Designing a minibinder for a bacterial MoaD/ThiS family protein

Target sequence: MSVIKVSCKYFTTVLGATKKDGEIVEFQPGKTVQEFLDFMSAKYGDGFSRNIYAEGTMRGEKFRTPNIYLNKRRIQWVQDFPKGVQTIVGDGDEFWFGLIVGGGSF

Starting binder, 69 residues: GIEYYAIKKRERPEENATLYLLRSEEDDKFYIGLKFNGSDVLDMYDENDPESGNFIDDEEDAIAKFEAL

Computed backbone of the complex, before any changes:
Amino acid sequence: MSVIKVSCKYFTTVLGATKKDGEIVEFQPGKTVQEFLDFMSAKYGDGFSRNIYAEGTMRGEKFRTPNIYLNKRRIQWVQDFPKGVQTIVGDGDEFWFGLIVGGGSF
Amino acid sequence: GIEYYAIKKRERPEENATLYLLRSEEDDKFYIGLKFNGSDVLDMYDENDPESGNFIDDEEDAIAKFEAL
């Protein structure tokens, strides 16, 4: 089975969960960003997932909003990522977790 | 977390998702987000400037952006 290699960089409070500032992660081809985030959350636990999502509610229904970069761009950048976290992860992709720039409340 | 009010929504059945126009209870700013059905993840739009945040101040501008998507 072929694998892809995904570069990860960890910033701020995410460093507390990973105990490292970066790594190369092997992953399966054809998987989404959401599946990669789930994989990483399982690898590093709730400390990781709490620091890569902001929580909100809408009419009492809870939701979470990812705060991640893919290839130096925010995943919320709809011009670059019209499918958001349903974007397919590719070989050589680079994720940044926990980078905080500008204002904005989650 | 923050409470949002859904001002408008539009289903996108081809993508199994719903597009929302939200207003934040905390700051009264407007946000546009895409939520896939069956997921608790909502992707909020962040159009151009990571230092400016992902909100829209003016309701008319927010509605116009929502209708264009």

The site on the target combines strand residues, including T57, M58 and F63 to P66, with a loop running from R74 to Q86. The binder's first strand pairs with target T57, while binder residues 40 to 47 run past target R64 and along the loop.

All structures and outcomes here are computed, and none has been tested by experiment. Each mutant is made from, and compared with, the best design so far, called the template.

1. Q: Does Y4G strengthen or weaken the complex with the target? A: It is predicted to weaken it. Binder Y4, in the first strand, pairs its backbone with target T57 and rests its ring against F63. The mutant cannot be placed on the target with confidence. Glycine removes the ring and tends to destabilize strands, and either effect could be responsible.

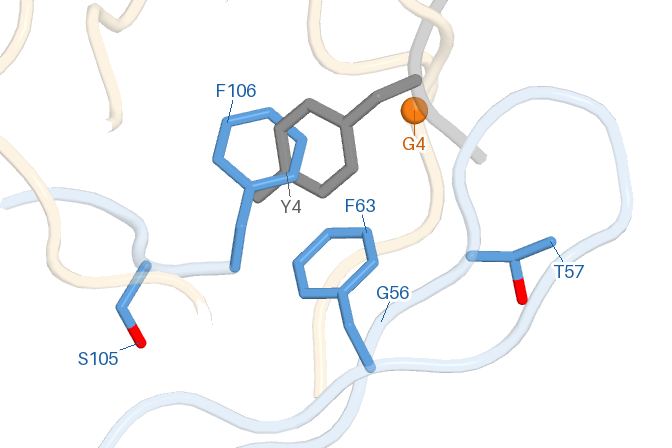
Y4G near target T57 and F63, with the old side chain in gray, the new one in orange and target residues in blue. Dashes in these pictures mark polar contacts in a single prediction; the text follows the consensus of the predictions, so the two can differ.

2. Q: Is I2F/N48E harmful or helpful? A: Harmful, according to the prediction. Binder I2, in the first strand, makes a backbone hydrogen bond with target T57, and loop residue N48 only brushes target W77. The mutant has no reliable docked position. A bulky ring might disturb the strand pairing, but the two replacements cannot be judged separately.

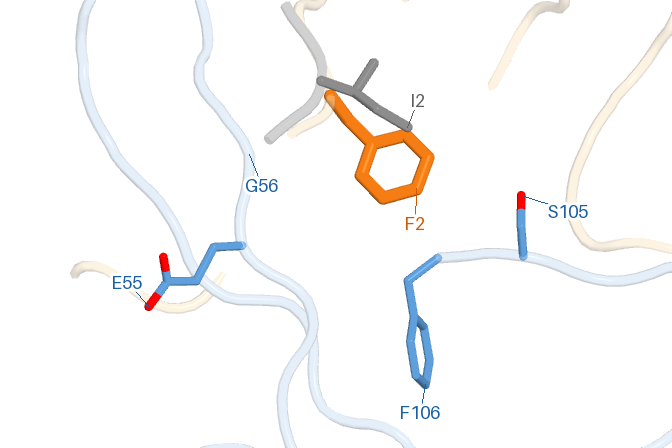
I2F beside target E55, G56 and F106.

3. Q: Is E47S/N48M a better binder, a worse binder or equivalent? A: Equivalent, as modelled. In this binder loop, E47 has a backbone hydrogen bond to target W77, whereas serine only grazes W77 and Q79. Methionine at 48 settles against W77, which asparagine hardly reaches. The lost bond and the added nonpolar contact may offset each other, and the template stays.

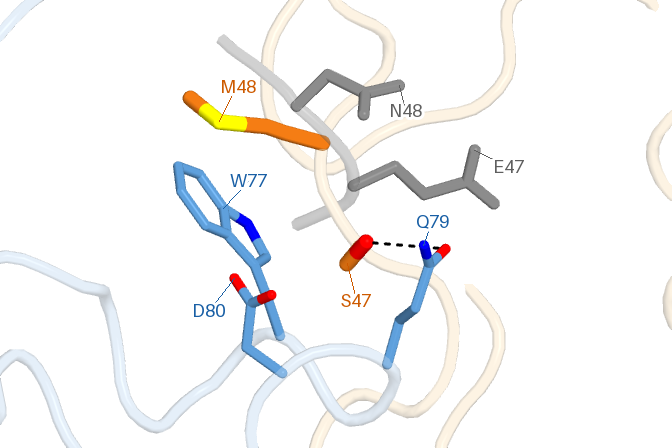
E47S/N48M with target W77, Q79 and D80.

4. Q: Would ordering E47D/D49E give me a better binder than I have now? A: No, an equivalent one is expected. Both replacements keep the loop's negative charge and alter only side-chain length. Binder D47 gives up the backbone bond to target W77 and just skims V78, while binder E49 makes slight contact with target R74 and W77. The bond from position 47 appears dispensable.

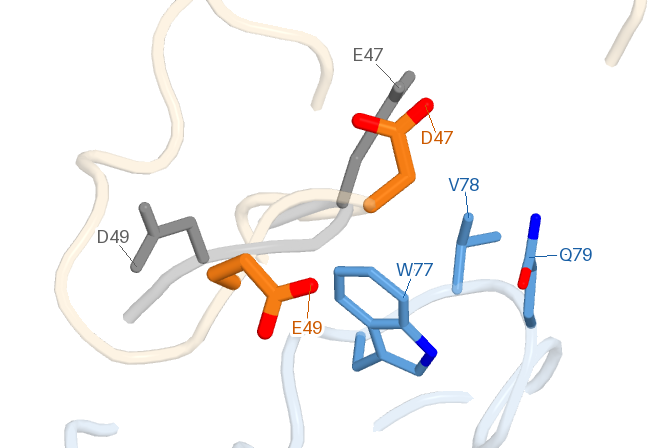
E47D/D49E near target W77, V78 and Q79.

5. Q: Is D40N a gain, a loss or a wash? A: A predicted loss. Binder D40, in the loop before the fourth strand, holds target R64 through backbone pairing, side-chain packing and a salt bridge. Asparagine has almost the same shape but no charge, and with it the model finds no convincing complex. This points to the salt bridge as an anchor.

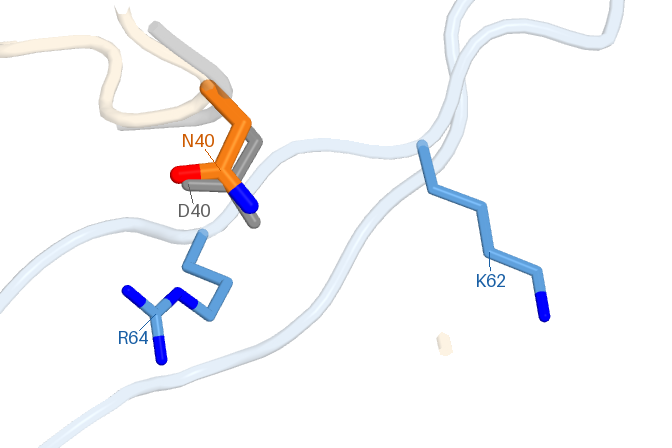
D40N next to target K62 and R64.

6. Q: Does I2N/Y4S strengthen or weaken the complex? A: It weakens the modelled complex. Binder I2 and Y4 both pair with target T57, and Y4 also covers F63. With small polar residues at both positions, the binder's placement becomes uncertain. Losing the ring would fit the Y4G result, although I2N may contribute too.

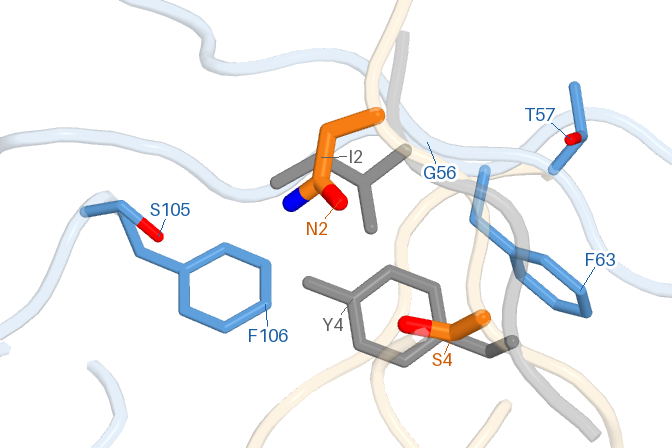
I2N/Y4S near target G56, T57 and F63.

7. Q: Is Y5Q/D46Q harmful or helpful? A: Helpful, the prediction suggests. Binder position 5, in the first strand, has no lasting target contact before or after. Binder loop residue D46 forms a salt bridge with target R74 and lies against Q76, pairing with its backbone. Glutamine trades the salt bridge for a hydrogen bond, keeps the Q76 contacts, and adds backbone pairing with V78 and packing against W77. Binder V41 loses touch with target V85. The longer, neutral side chain plausibly fits the target loop better, though D46Q is never tested alone. Both replacements enter the template.

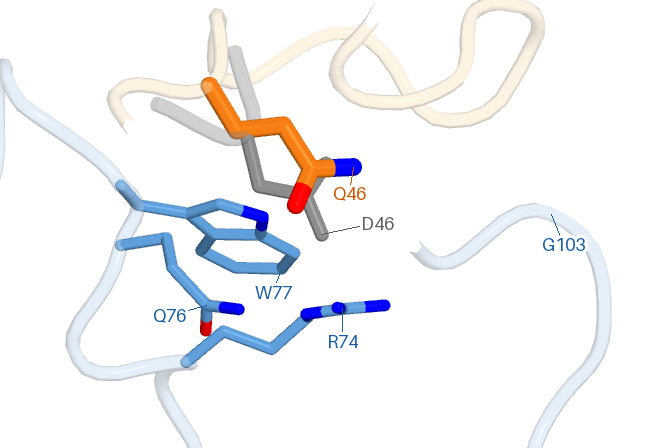
D46Q among target R74, Q76 and W77.

8. Q: Is P50Y a better binder, a worse binder or equivalent? A: It is computed to be equivalent. In the current template, binder loop residue P50 has no persistent target contact. Tyrosine reaches target W77, while binder V41 slips off target P66. An aromatic contact at this edge seems to bring no net benefit, and proline stays.

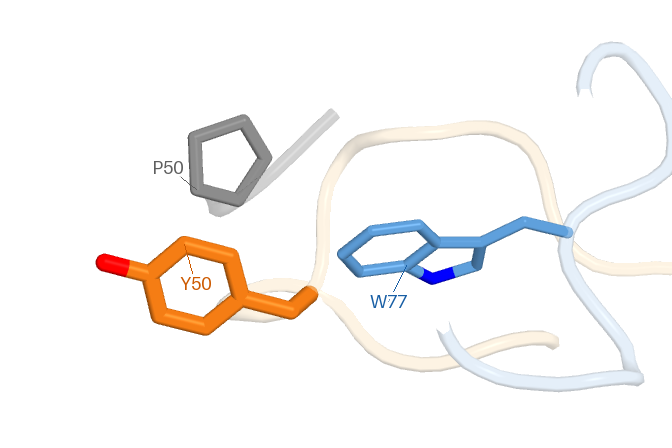
P50Y beside target W77.

9. Q: Would ordering Y4W/D40N give me a better binder than I have now? A: No, a far worse one is predicted. The template has binder Y4 against target T57 and F63, and binder D40 bridged to target R64, but the mutant yields no trustworthy binding arrangement. D40N alone already hurt the starting design, so this says little about whether tryptophan fits at position 4.

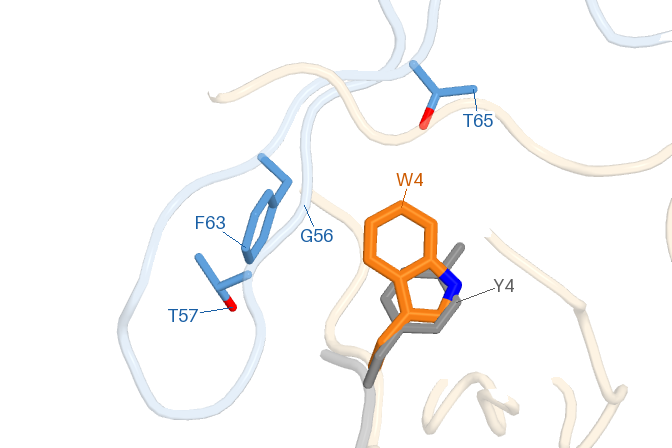
Y4W near target T57, F63 and T65.

10. Q: Is D43M a gain, a loss or a wash? A: A computed gain. Binder D43, in the fourth strand, sits against target G84 and V85 and hydrogen bonds to the V85 backbone. Methionine gives up that bond but keeps both neighbors and extends to target P66, I75 and Q76, while binder V41 loses contact with P66. This largely nonpolar patch probably prefers a flexible, greasy side chain to a charged one. D43M joins the template.

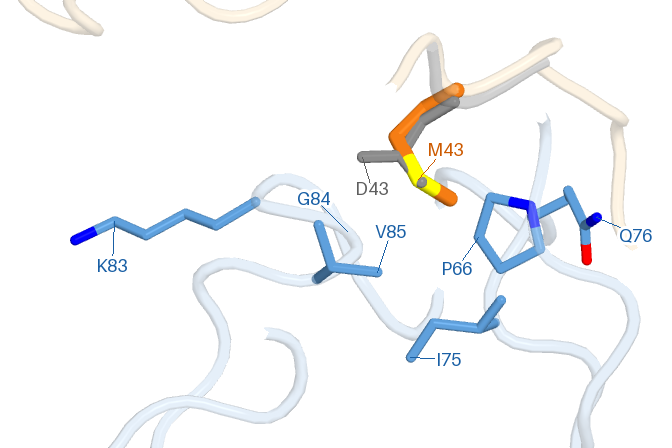
D43M amid target P66, I75, Q76, G84 and V85.

11. Q: Does R12K strengthen or weaken the complex? A: It does neither in the model. Binder position 12, in the first strand, makes no sustained target contact as arginine or as lysine. The charge is conserved too, so little change is unsurprising.

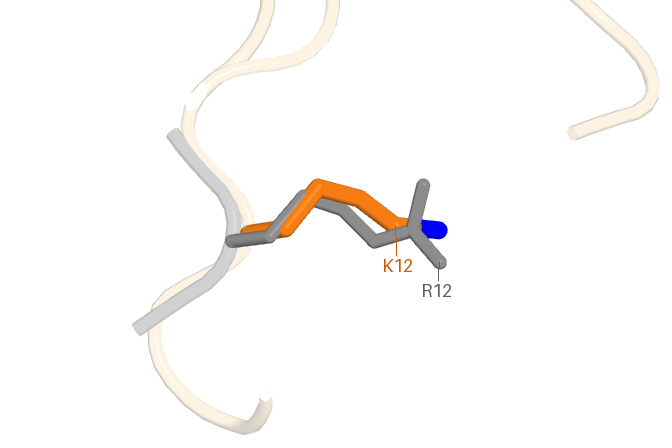
R12K, with no target residue close enough to be drawn.

12. Q: Is E15L harmful or helpful? A: Neither, going by the prediction. Binder E15 lies in a loop with no regular target contact in this template, and leucine only brushes target P82 and K83. So glancing a contact presumably buries too little surface to matter. Glutamate stays.

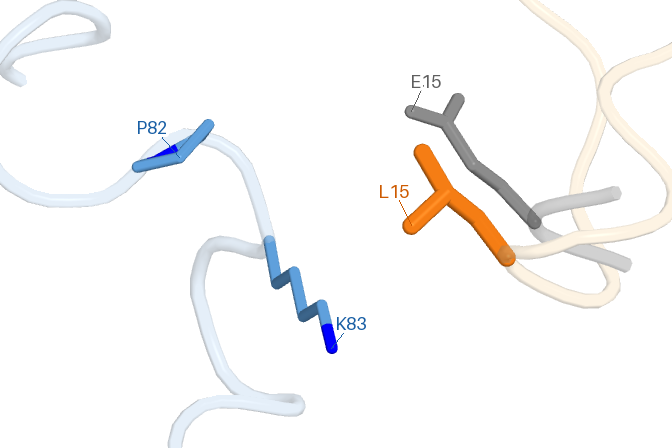
E15L near target P82 and K83.

13. Q: Is E3K/L42F a better binder, a worse binder or equivalent? A: A worse binder, as modelled. Binder E3, in the first strand, lies against target T57 and hydrogen bonds to it and to the R59 backbone. Lysine loses these bonds and scarcely reaches T57. In the binder's fourth strand, F42 keeps the contacts of L42: packing with target F63 and backbone bonds to R64 and T65. E3K is therefore the likelier cause, though a cost from the larger ring is not excluded.

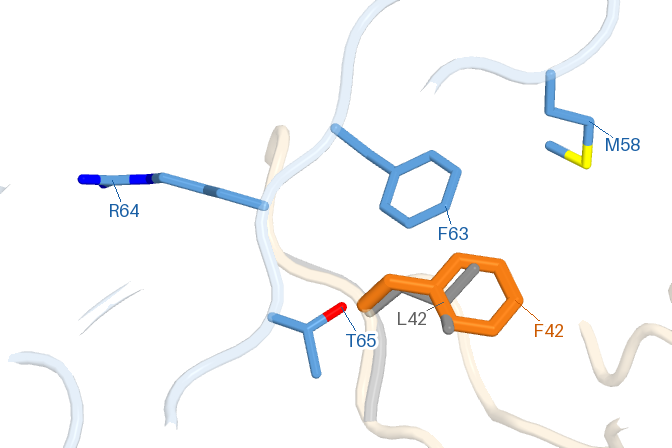
L42F beside target M58, F63, R64 and T65.

14. Q: Would ordering E47R give me a better binder than I have now? A: No, it is expected to be far worse. Binder E47 only grazes target W77 and Q79, and arginine holds no contact, yet the interface shifts. Binder Q46 loses its backbone pairing with target Q76, and binder M43 and M44 leave target I75 and F63, respectively. Binder Y4 and Y31 now meet target F106, and binder L34 meets V78. Serine and aspartate were tolerated at 47 in earlier pairs, so arginine's bulk or positive charge may be the trouble. The local contacts do not explain so large an effect.

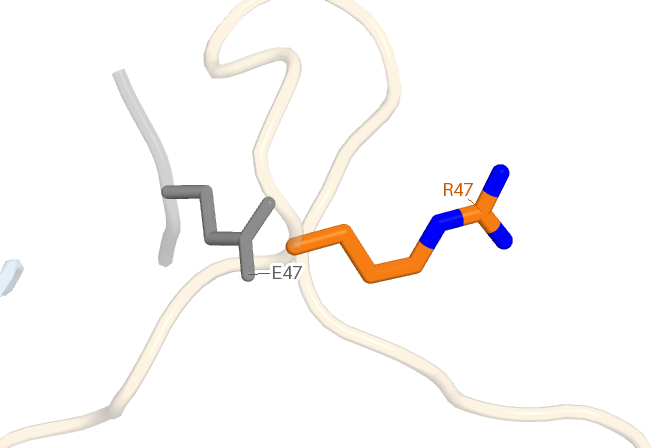
E47R with the old binder laid onto the new pose and no target residue close enough to be drawn.

15. Q: Is F36V a gain, a loss or a wash? A: A large predicted gain. Binder F36, in the third strand, leans on target V85 and Q86, whereas valine sits against target Q34 and Q86. Farther away, the binder's first strand engages more fully: E3 bonds to the backbone of target G60, Y4 pairs with target R59, and A6 touches R59. Binder N48 loses hydrogen bonds to target Q79 and D80. The smaller side chain may let the whole binder seat better. F36V is carried into the template.

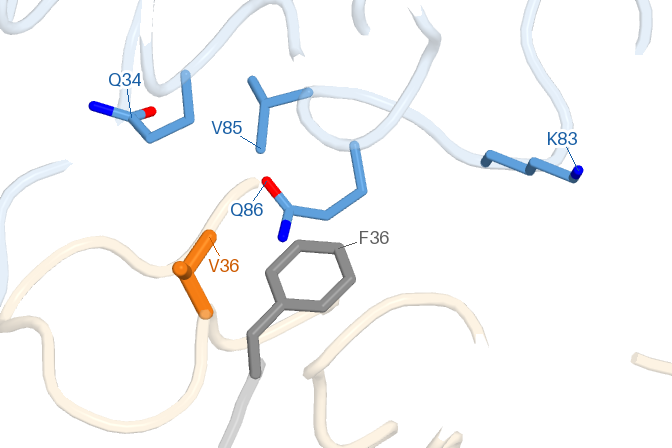
F36V near target Q34, K83, V85 and Q86.

16. Q: Does D40T strengthen or weaken the complex? A: It is predicted to weaken it greatly. Threonine keeps the backbone pairing with target R64 but loses the salt bridge and packing. Binder A6, E15 and V41 also part from target R59, Q86 and Y53, respectively, although binder Q46 gains contact with target W77. Together with D40N, this suggests that position 40 needs its negative charge.

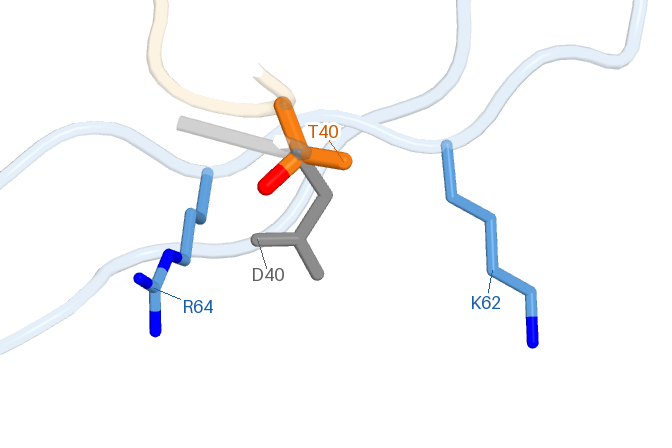
D40T next to target K62 and R64.

17. Q: Is Q5D harmful or helpful? A: Neither, in the computed comparison. Binder Q5 has no stable target contact, and aspartate only just reaches target R59, without a salt bridge. Binder V41 gains contact with target P66 and binder M44 a backbone bond to T65, while binder A6 leaves R59. These shifts appear to balance, and glutamine stays.

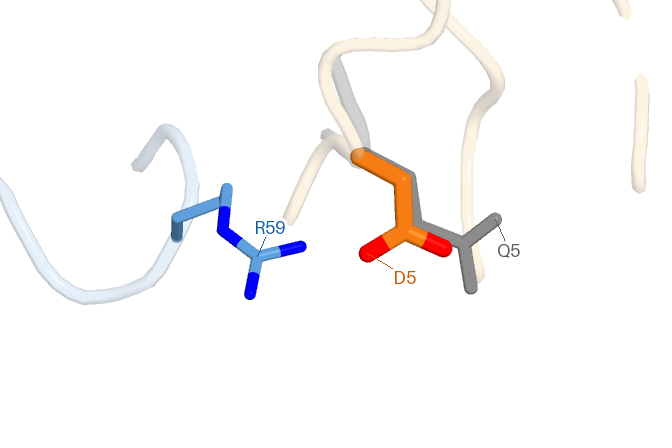
Q5D near target R59.

18. Q: Is E3L a better binder, a worse binder or equivalent? A: A worse binder, by prediction. Leucine still rests on target T57 but cannot make glutamate's hydrogen bonds to T57 and the backbone of R59 and G60. Binder M44 gains a backbone bond to target T65, and binder E15 loses contact with target Q86. Like the mutant containing E3K, this suggests that position 3 needs a hydrogen-bond acceptor.

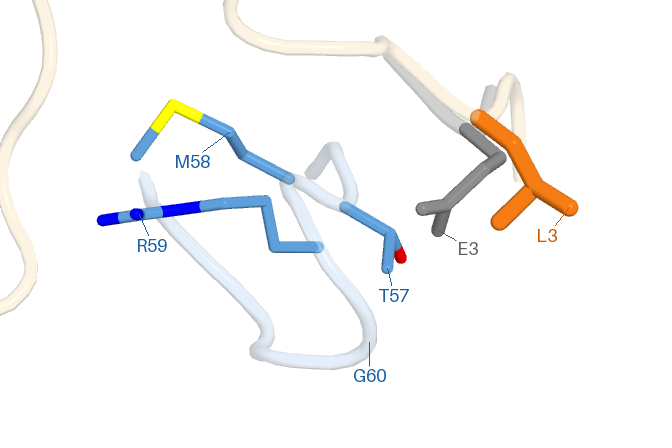
E3L beside target T57, M58, R59 and G60.

The best design overall is the template from mutant 15, carrying Y5Q/F36V/D43M/D46Q. It is predicted to bind far better than the starting design, and its interface is modelled with confidence.

Final sequence: GIEYQAIKKRERPEENATLYLLRSEEDDKFYIGLKVNGSDVLMMYQENDPESGNFIDDEEDAIAKFEAL

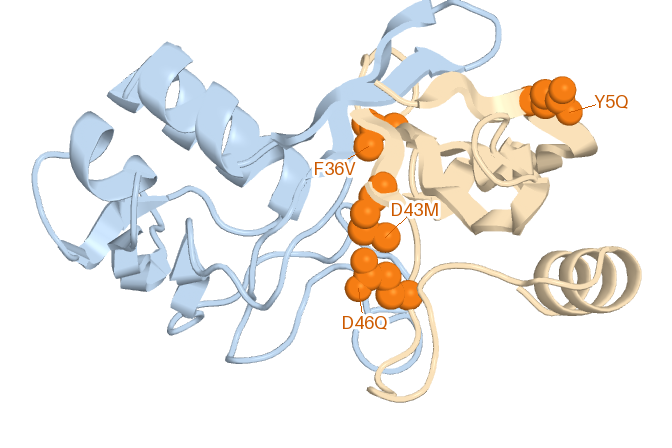
The final complex, with the target in pale blue, the binder in pale orange and side chains that differ from the start as orange spheres.

The predictions favor a binder that pairs its backbone with the target around T57, R64 and Q76. Binder position 40 does best as aspartate, bridging to target R64, and position 3 as glutamate, accepting hydrogen bonds from target T57, R59 and G60. Tyrosine at binder position 4 covers target F63, with L42 alongside. Binder position 43 favors a flexible nonpolar side chain for the patch around target P66, I75 and V85, and position 36 favors compact valine over phenylalanine. Glutamine appears to suit binder position 46, along target Q76 to V78, though it arrives together with Y5Q.

The same predictions argue against removing the charge at binder position 40, losing the acceptor at 3, stripping the ring from 4 or placing arginine at 47. Added contact with target W77 from binder positions 48 or 50 brings no clear predicted benefit, nor do R12K, E15L and Q5D.